# A nanobody against prephenate dehydratase

The target was prephenate dehydratase from Pseudomonadota, possibly a single domain of it.

Target sequence: MVLAKRNNSDEIKTVATHPAPQSLVAHQYDKIFANSNADAAVLCKAERADACITTLVAAKRYELNIVKKFGQVPMAFLLHSLKSAHHEAI

Starting nanobody, numbered sequentially rather than by an antibody scheme: QVQLQESGGGLVQAGGSLRLSCAASGSPLSIYTVGWYRQAPGKQRELVAVIVDGLTAYADSVKGRFTISRDNAKNTVYLQMDSLRPEDTAVYYCNALSTLYGRLEYWGQGTQVTVSS

Predicted starting complex, target first:
């Protein structure tokens, strides 16, 4: 799960999220509920929220900026293959 | 700037269908993200559906019953509303939004949808 936003300098005040992962939204942000993690990313892409809680796959597919990653260590880190891992420049 | 005109509202029996249109003039809708909102008496306005670059999202209360679509040749966005319920009674508004050169936001005047039981 990731926090993602559009490629701009807009301040984050609202975050689109499905109800299930809503606890990932920091206290200071207002939540906008979406029917799925993918719909949360669409709401952000459509400028109806400043950011979204969504999957890494959805964030990349919709070309959103990843602000923060949540949850367990990705399997790629466990395989040490991440010596070639790419850090996204922002 | 863009002007938005909604149409297609009216009185319909529960279980019926309506198609709302949001026709734009002055600018192509393709440079905006477009949403349909609704406001029932005594309630806050709520987002119903949104479309951006062919991607769509829906409020939980309408998913599976409403469909947003866009016809760029007619510069028009539609909301097809099927299996209508009395709870869908509201004024429906079209909204066009872009932040490319600051926040540019436009609203239509609204169209009344009334669903009788």
């Amino acid at each position: 799960m990731v926090l993602a936003k559009r490629n701009n300098s807009d301040e984050i005040k609202t975050v689109a999220t499905h109800p299930a992962p809503q606890s990932l939204v920091a206290h200071q942000y207002d939540k906008i509920f979406a029917n799925s993690n993918a719909d949360a990313a669409v709401l952000c892409k459509a400028e109806r929220a400043d950011a979204c809680i969504t999957t890494l796959v959805a964030a990349k597919r919709y070309e959103l900026n990843i602000v923060k990653k949540f949850g367990q260590v990705p399997m790629a880190f466990l395989l040490h293959s991440l010596k070639s891992a790419h850090h996204e420049a922002i | 700037q863009v002007q938005l005109q909604e149409s297609g509202g009216g009185l319909v029996q529960a279980g019926g269908s309506l198609r709302l249109s949001c026709a734009a003039s002055g600018s192509p809708l393709s440079i905006y993200t477009v949403g349909w909102y609704r406001q029932a008496p005594g309630k806050q306005r709520e987002l119903v559906a949104v479309i951006v670059d062919g991607l769509t999202a829906y409020a939980d209360s309408v998913k599976g019953r409403f469909t947003i679509s866009r016809d760029n040749a007619k510069n028009t966005v539609y909301l097809q509303m099927d299996s209508l319920r009395p709870e869908d009674t509201a004024v429906y508004y079209c909204n066009a939004l872009s932040t490319l050169y600051g926040r540019l936001e436009y609203w239509g005047q609204g169209t009344q949808v009334t669903v009788s039981s």

All structures and effects described here came from a structural model and are plausible predictions that no experiment has checked.

## The target's E47–R48 loop and the adjoining helix

The first mutant was G35V/N95T/T99I. In the binder's CDR1, G35 grazed the target's R48, while in CDR3, N95 hydrogen-bonded to R48 and T99 to E47. Computed binding fell sharply against the reference (the best design so far, here the starting nanobody). The model could not place the mutant reliably. Losing polar partners for two charged residues may have been responsible, although the substitutions were not tested separately.

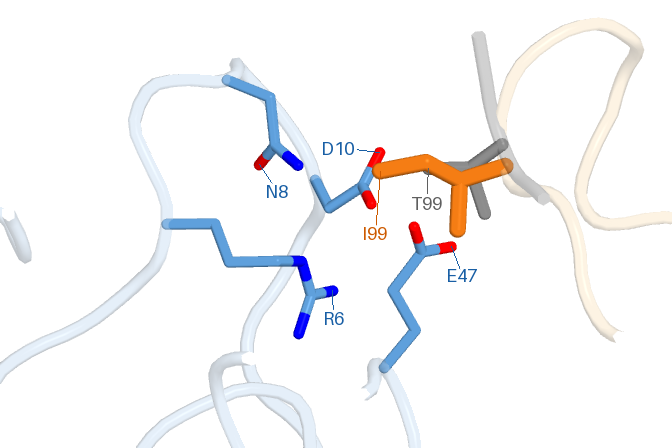
T99I overlaid on the reference pose near the target's E47, with the old side chain gray, the new one orange and target residues blue. In every panel, a dashed line is a polar contact in that particular model; the discussion ignores those that don't recur across predictions.

L55F/A57V changed CDR2 where it faced the target's helical surface: L55 lay against V42 and Y62, and A57 against D39, V42 and L43. This mutant was expected to be a weaker binder. Its position on the target was uncertain, perhaps because one or both larger side chains crowded the helix.

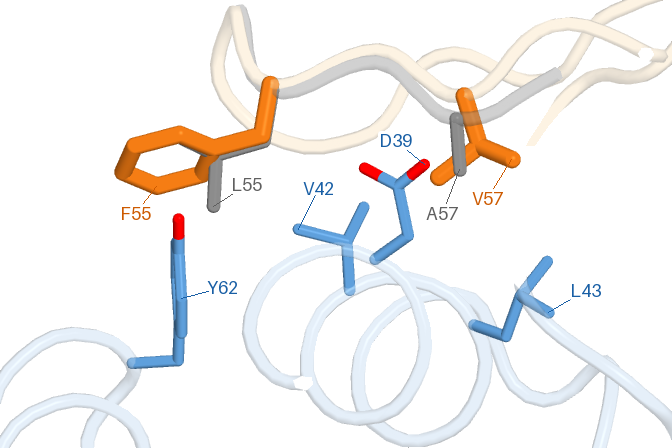
L55F and A57V beside the target's D39, V42, L43 and Y62.

D53N removed a negative charge from CDR2, at a residue just within reach of the target's K45. It was expected to reduce affinity. N53 kept no consistent contact, and the side-chain hydrogen bonds from the binder's T33 and Y37 to the target's R48 disappeared. Attraction between aspartate and lysine may have helped to align the binder.

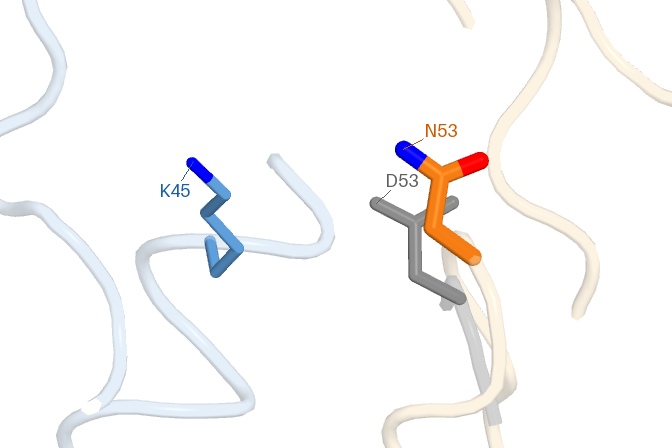
D53N near the target's K45.

V50W replaced a CDR2 valine that rested on the target's A46 and R48. By the model, the mutant was far less likely to bind. No dependable complex emerged, suggesting that this space could not hold an indole ring.

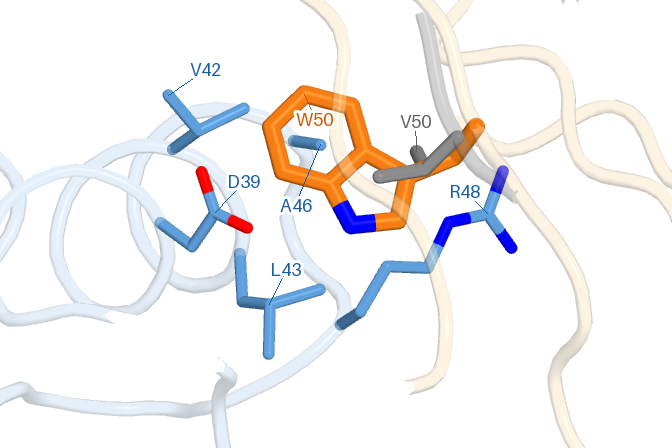
V50W overlaid on the reference pose, with the target's L43, A46 and R48.

N95D/L97Q/T99W altered CDR3, where N95 bonded to the target's R48, L97 leaned on E47 and R48, and T99 bonded to E47. The mutant was far inferior by the score. Its placement was unresolved. Aspartate could in principle pair with arginine, but any benefit may have been outweighed by losing the leucine's packing or the threonine's hydroxyl.

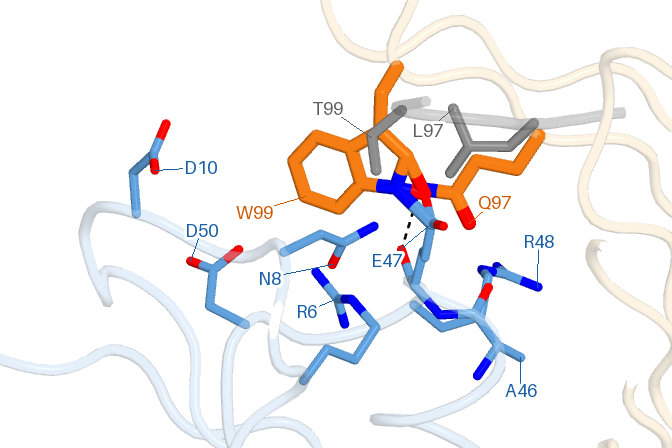
L97Q and T99W around the target's A46, E47 and R48.

V50L/T56I combined two CDR2 substitutions. V50 sat on the target's A46 and R48, and T56 only skimmed D39 and V42. Computed binding went down steeply, and the model settled on no arrangement. Leucine may have been too large at position 50, but T56I could equally have caused the drop.

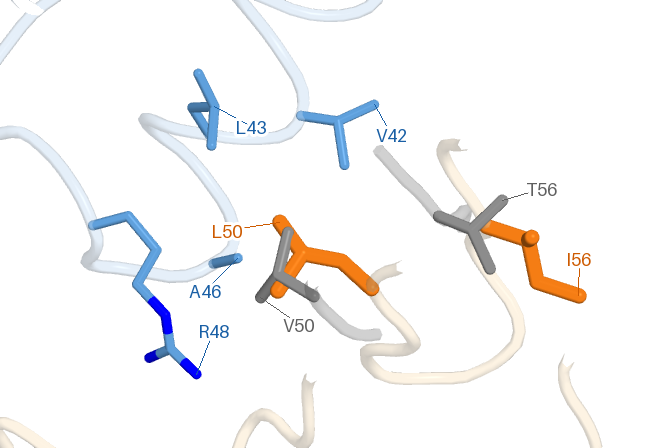
V50L and T56I with the target's V42, L43, A46 and R48.

T33Q lengthened a CDR1 residue that lay against the target's A46 and E47 and hydrogen-bonded to both the A46 backbone and R48. A large loss of affinity was predicted. The mutant could not be docked with confidence. Glutamine can also form hydrogen bonds, but it probably carried its polar group too far out for a site that suited threonine.

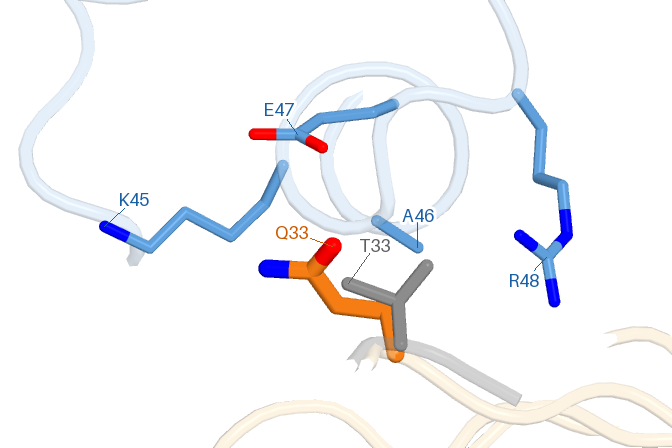
T33Q beside the target's K45, A46, E47 and R48.

## CDR2 along the target's N35 and helix

A59V/S98R changed two peripheral residues: A59 in CDR2 brushed the target's N35, and S98 in CDR3 brushed E47. Computed binding went up, and this mutant became the reference. V59 lightly met the target's I32 through N35, while R98 found no regular partner. The binder's Y58 now bonded backbone to backbone with N35, and its V50 and L55 reached the target's L43 and K45, respectively, although V52 left K45 and D60 left N35. A small shift in seating may explain the gain, which could not be assigned to either substitution.

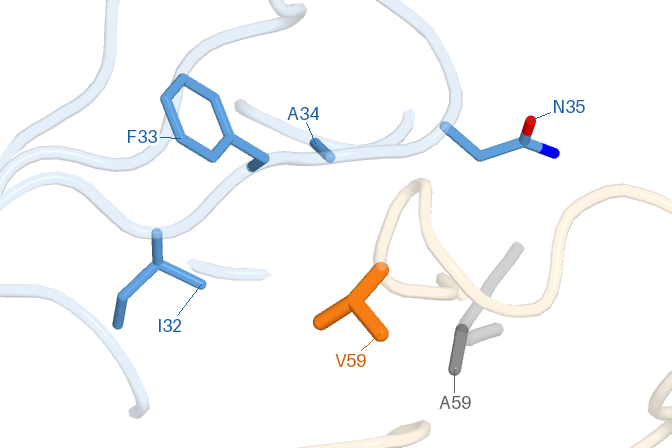
A59V alongside the target's I32, F33, A34 and N35.

Y58Q replaced a CDR2 tyrosine whose backbone hydrogen-bonded to the target's N35 and D39. The substitution was expected to enhance affinity and was carried forward. Q58 kept those bonds and also nestled against N35. The binder's V52 regained the target's K45, while L55 lost K45 and K63 lost N35. A slimmer, flexible side chain probably fitted this polar edge more easily than a ring.

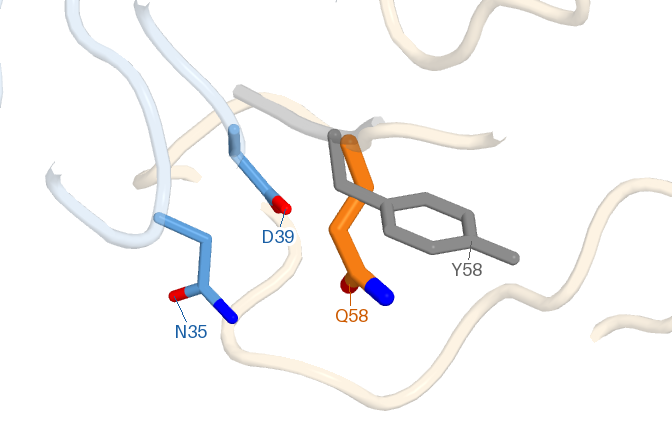
Y58Q next to the target's N35 and D39.

V50A/L55I/V59A trimmed V50, which contacted the target's L43, A46 and R48, reshaped L55 against V42 and Y62, and reversed the substitution at position 59, near F33 through N35. The result was expected to be a stronger binder and became the new reference. I55 kept the leucine's partners, and both alanines made only glancing contact. In the binder's framework, L47 gained the target's L43 and D60 gained A34, though Q58 no longer pressed against N35. The smaller side chains may have let the framework approach more closely, but no substitution was isolated.

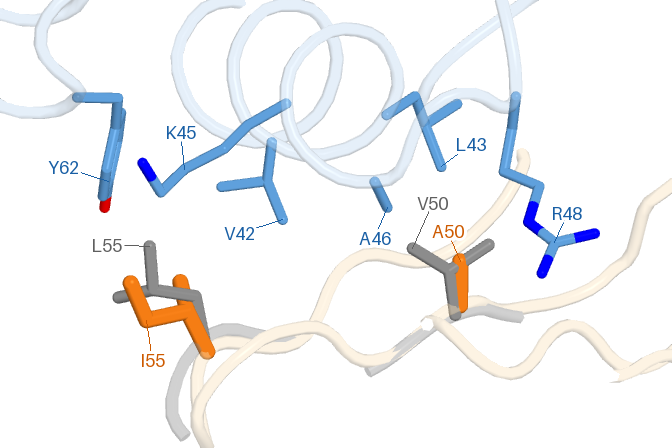
V50A and L55I facing the target's V42, L43, A46, R48 and Y62.

V34I/V52R/I55N involved V34 in CDR1, marginally in contact with the target's R48, and two CDR2 residues: V52 on K45 and A46, and I55 on V42 and Y62. The model judged this mutant much less likely to bind and gave it no reliable orientation. Arginine beside the target's K45 could have been repelled, and asparagine would have covered the hydrophobic patch poorly.

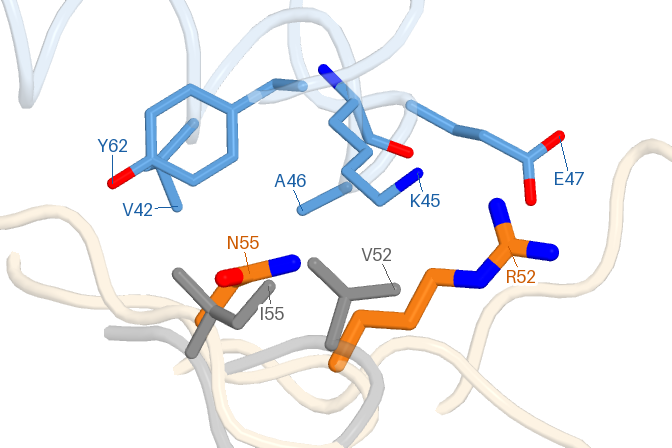
V52R and I55N overlaid on the reference pose, near the target's V42, K45, A46 and Y62.

T56I was then tested alone, at the CDR2 position on the fringe of the target's D39 and V42. Computed binding dropped a long way. I56 made no lasting contact, and the contacts did not explain so large an effect. This substitution might therefore have sufficed for the earlier loss with V50L/T56I.

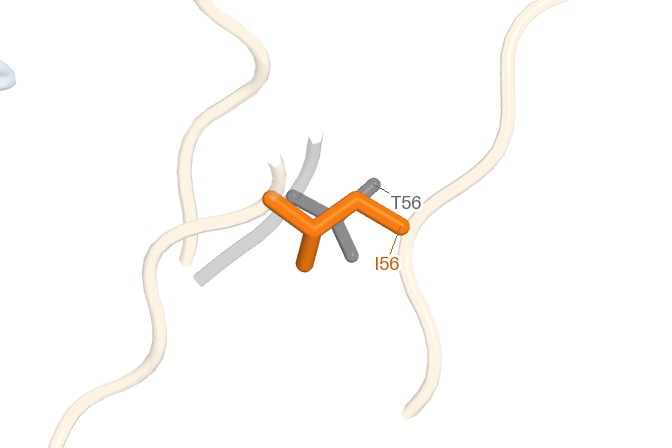
T56I with the reference binder overlaid on the mutant's pose, where no target residue is near enough to draw.

V52T/I55V made two conservative substitutions, at V52 against the target's K45 and A46 and at I55 against V42 and Y62. The pair was expected to reduce affinity greatly. The model found no convincing fit. Adding a hydroxyl at one position and removing a carbon at the other may have weakened the nonpolar cover over the helix.

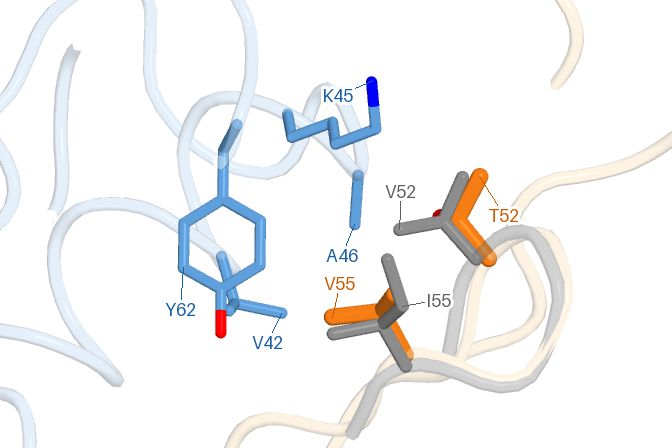
V52T and I55V overlaid on the reference pose, with the target's V42, K45, A46 and Y62.

## Across the face from the target's N35 to R48

T33P/D53G replaced the threonine that bonded to the target's A46 and R48 and the aspartate at the edge of K45. By the score, this mutant was greatly inferior. Its binding mode remained undefined. Proline has neither a hydroxyl nor a backbone NH, and glycine removed the charge near K45, so either could have contributed.

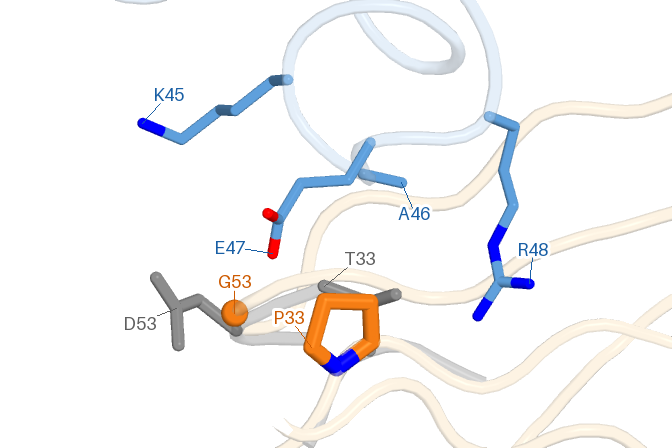
T33P and D53G overlaid on the reference pose, beside the target's K45 through R48.

A57Y/A59H/N95E enlarged A57, tucked against the target's D39, V42 and L43, and A59, loosely beside F33 through N35. It also put a charge on N95, a partner of R48. A much weaker binder was predicted. E95 formed a salt bridge with R48, as did the binder's K63 with the target's D39, and T33 gained a bond to E47. However, Y57 lost V42, H59 only grazed N35, the binder's L47 left L43, and Q58 lost its backbone bonds to N35 and D39. The rings probably pushed CDR2 away, at a cost that the new pairings could not offset.

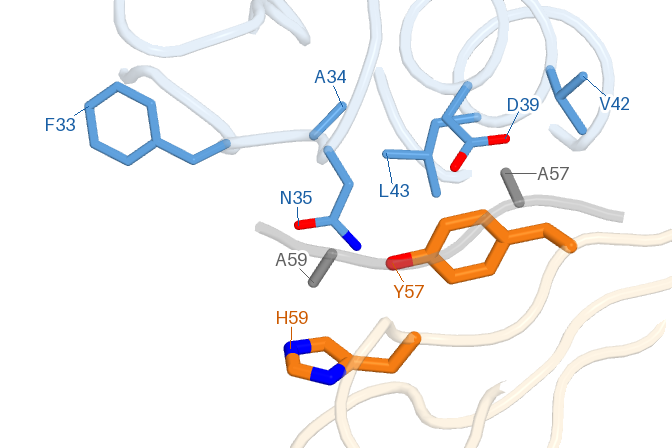
A57Y and A59H with the target's F33, A34, N35, D39, V42 and L43.

A50V/I55L/Q58Y restored three original CDR2 residues. In the reference, A50 lay lightly by the target's L43, A46 and R48, I55 covered V42 and Y62, and Q58 bonded to N35 and D39. Computed binding went far down. The binder adopted another pose, with V50 on A46, L55 scarcely reaching Y62 and Y58 without a stable contact. Only S98R now distinguished it from the start, suggesting that arginine alone could not secure the interface.

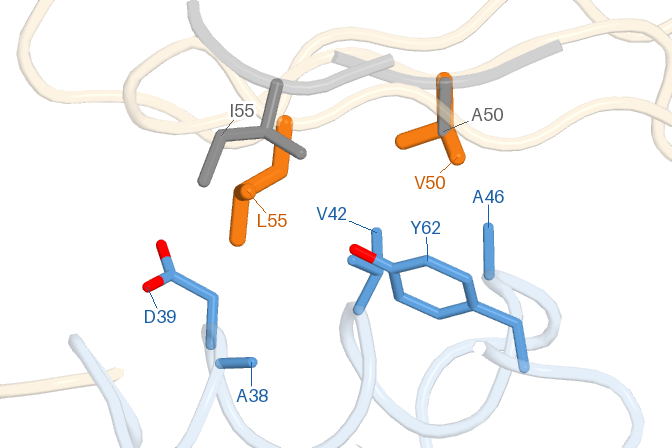
A50V and I55L near the target's V42, A46 and Y62, with the reference binder overlaid on the mutant's pose.

L97Y replaced the CDR3 leucine lying against the target's E47 and R48. The mutant was far less likely to bind, by the model, and could not be positioned with any certainty. Leucine probably fitted the aliphatic stems of those side chains in a way that a larger, rigid ring could not.

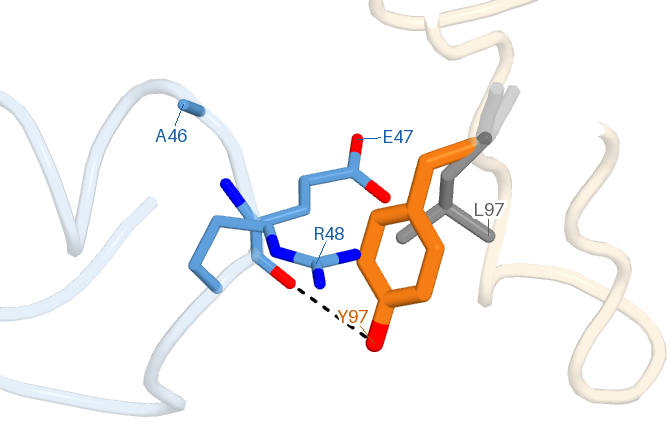
L97Y beside the target's A46, E47 and R48.

## The whole interface

The best design was the reference established by V50A/L55I/V59A, which differed from the start by V50A/L55I/Y58Q/S98R. It was expected to be a far stronger binder than the starting nanobody, and its interface was modelled with confidence.

Final sequence: QVQLQESGGGLVQAGGSLRLSCAASGSPLSIYTVGWYRQAPGKQRELVAAIVDGITAQADSVKGRFTISRDNAKNTVYLQMDSLRPEDTAVYYCNALRTLYGRLEYWGQGTQVTVSS

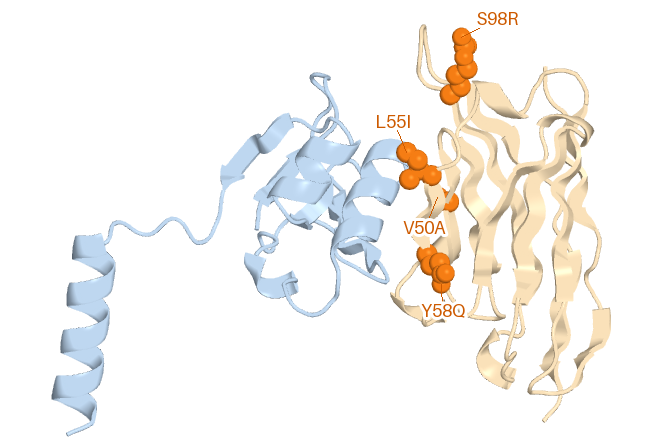
The final complex, with the target pale blue, the binder pale orange and the side chains that differ from the start shown as orange spheres.

At the target's E47–R48 loop, the predictions favored precisely placed, neutral polar groups. The binder's T33, Y37 and N95 hydrogen-bonded to R48, T99 bonded to E47, and L97 lay against both. Lengthening T33 or making L97 aromatic sharply lowered computed binding.

Along the target's helical surface, they favored compact aliphatic side chains: the binder's V52 on K45 and A46, I55 on V42 and Y62, A57 against D39, V42 and L43, and framework L47 on L43 and R48. Position 50 was best kept small. Near the target's N35, glutamine was preferred to tyrosine at position 58, whose backbone bonded to N35 and D39, while the binder's D60 met P19, F33 and A34.

The predictions argued against aromatic bulk at binder positions 50 and 97 and, on evidence from combined substitutions only, against larger residues at 57 and polar ones at 52 or 55. They also favored keeping D53 and T56, since single substitutions at either lowered computed binding even though both residues made only faint contact with the target.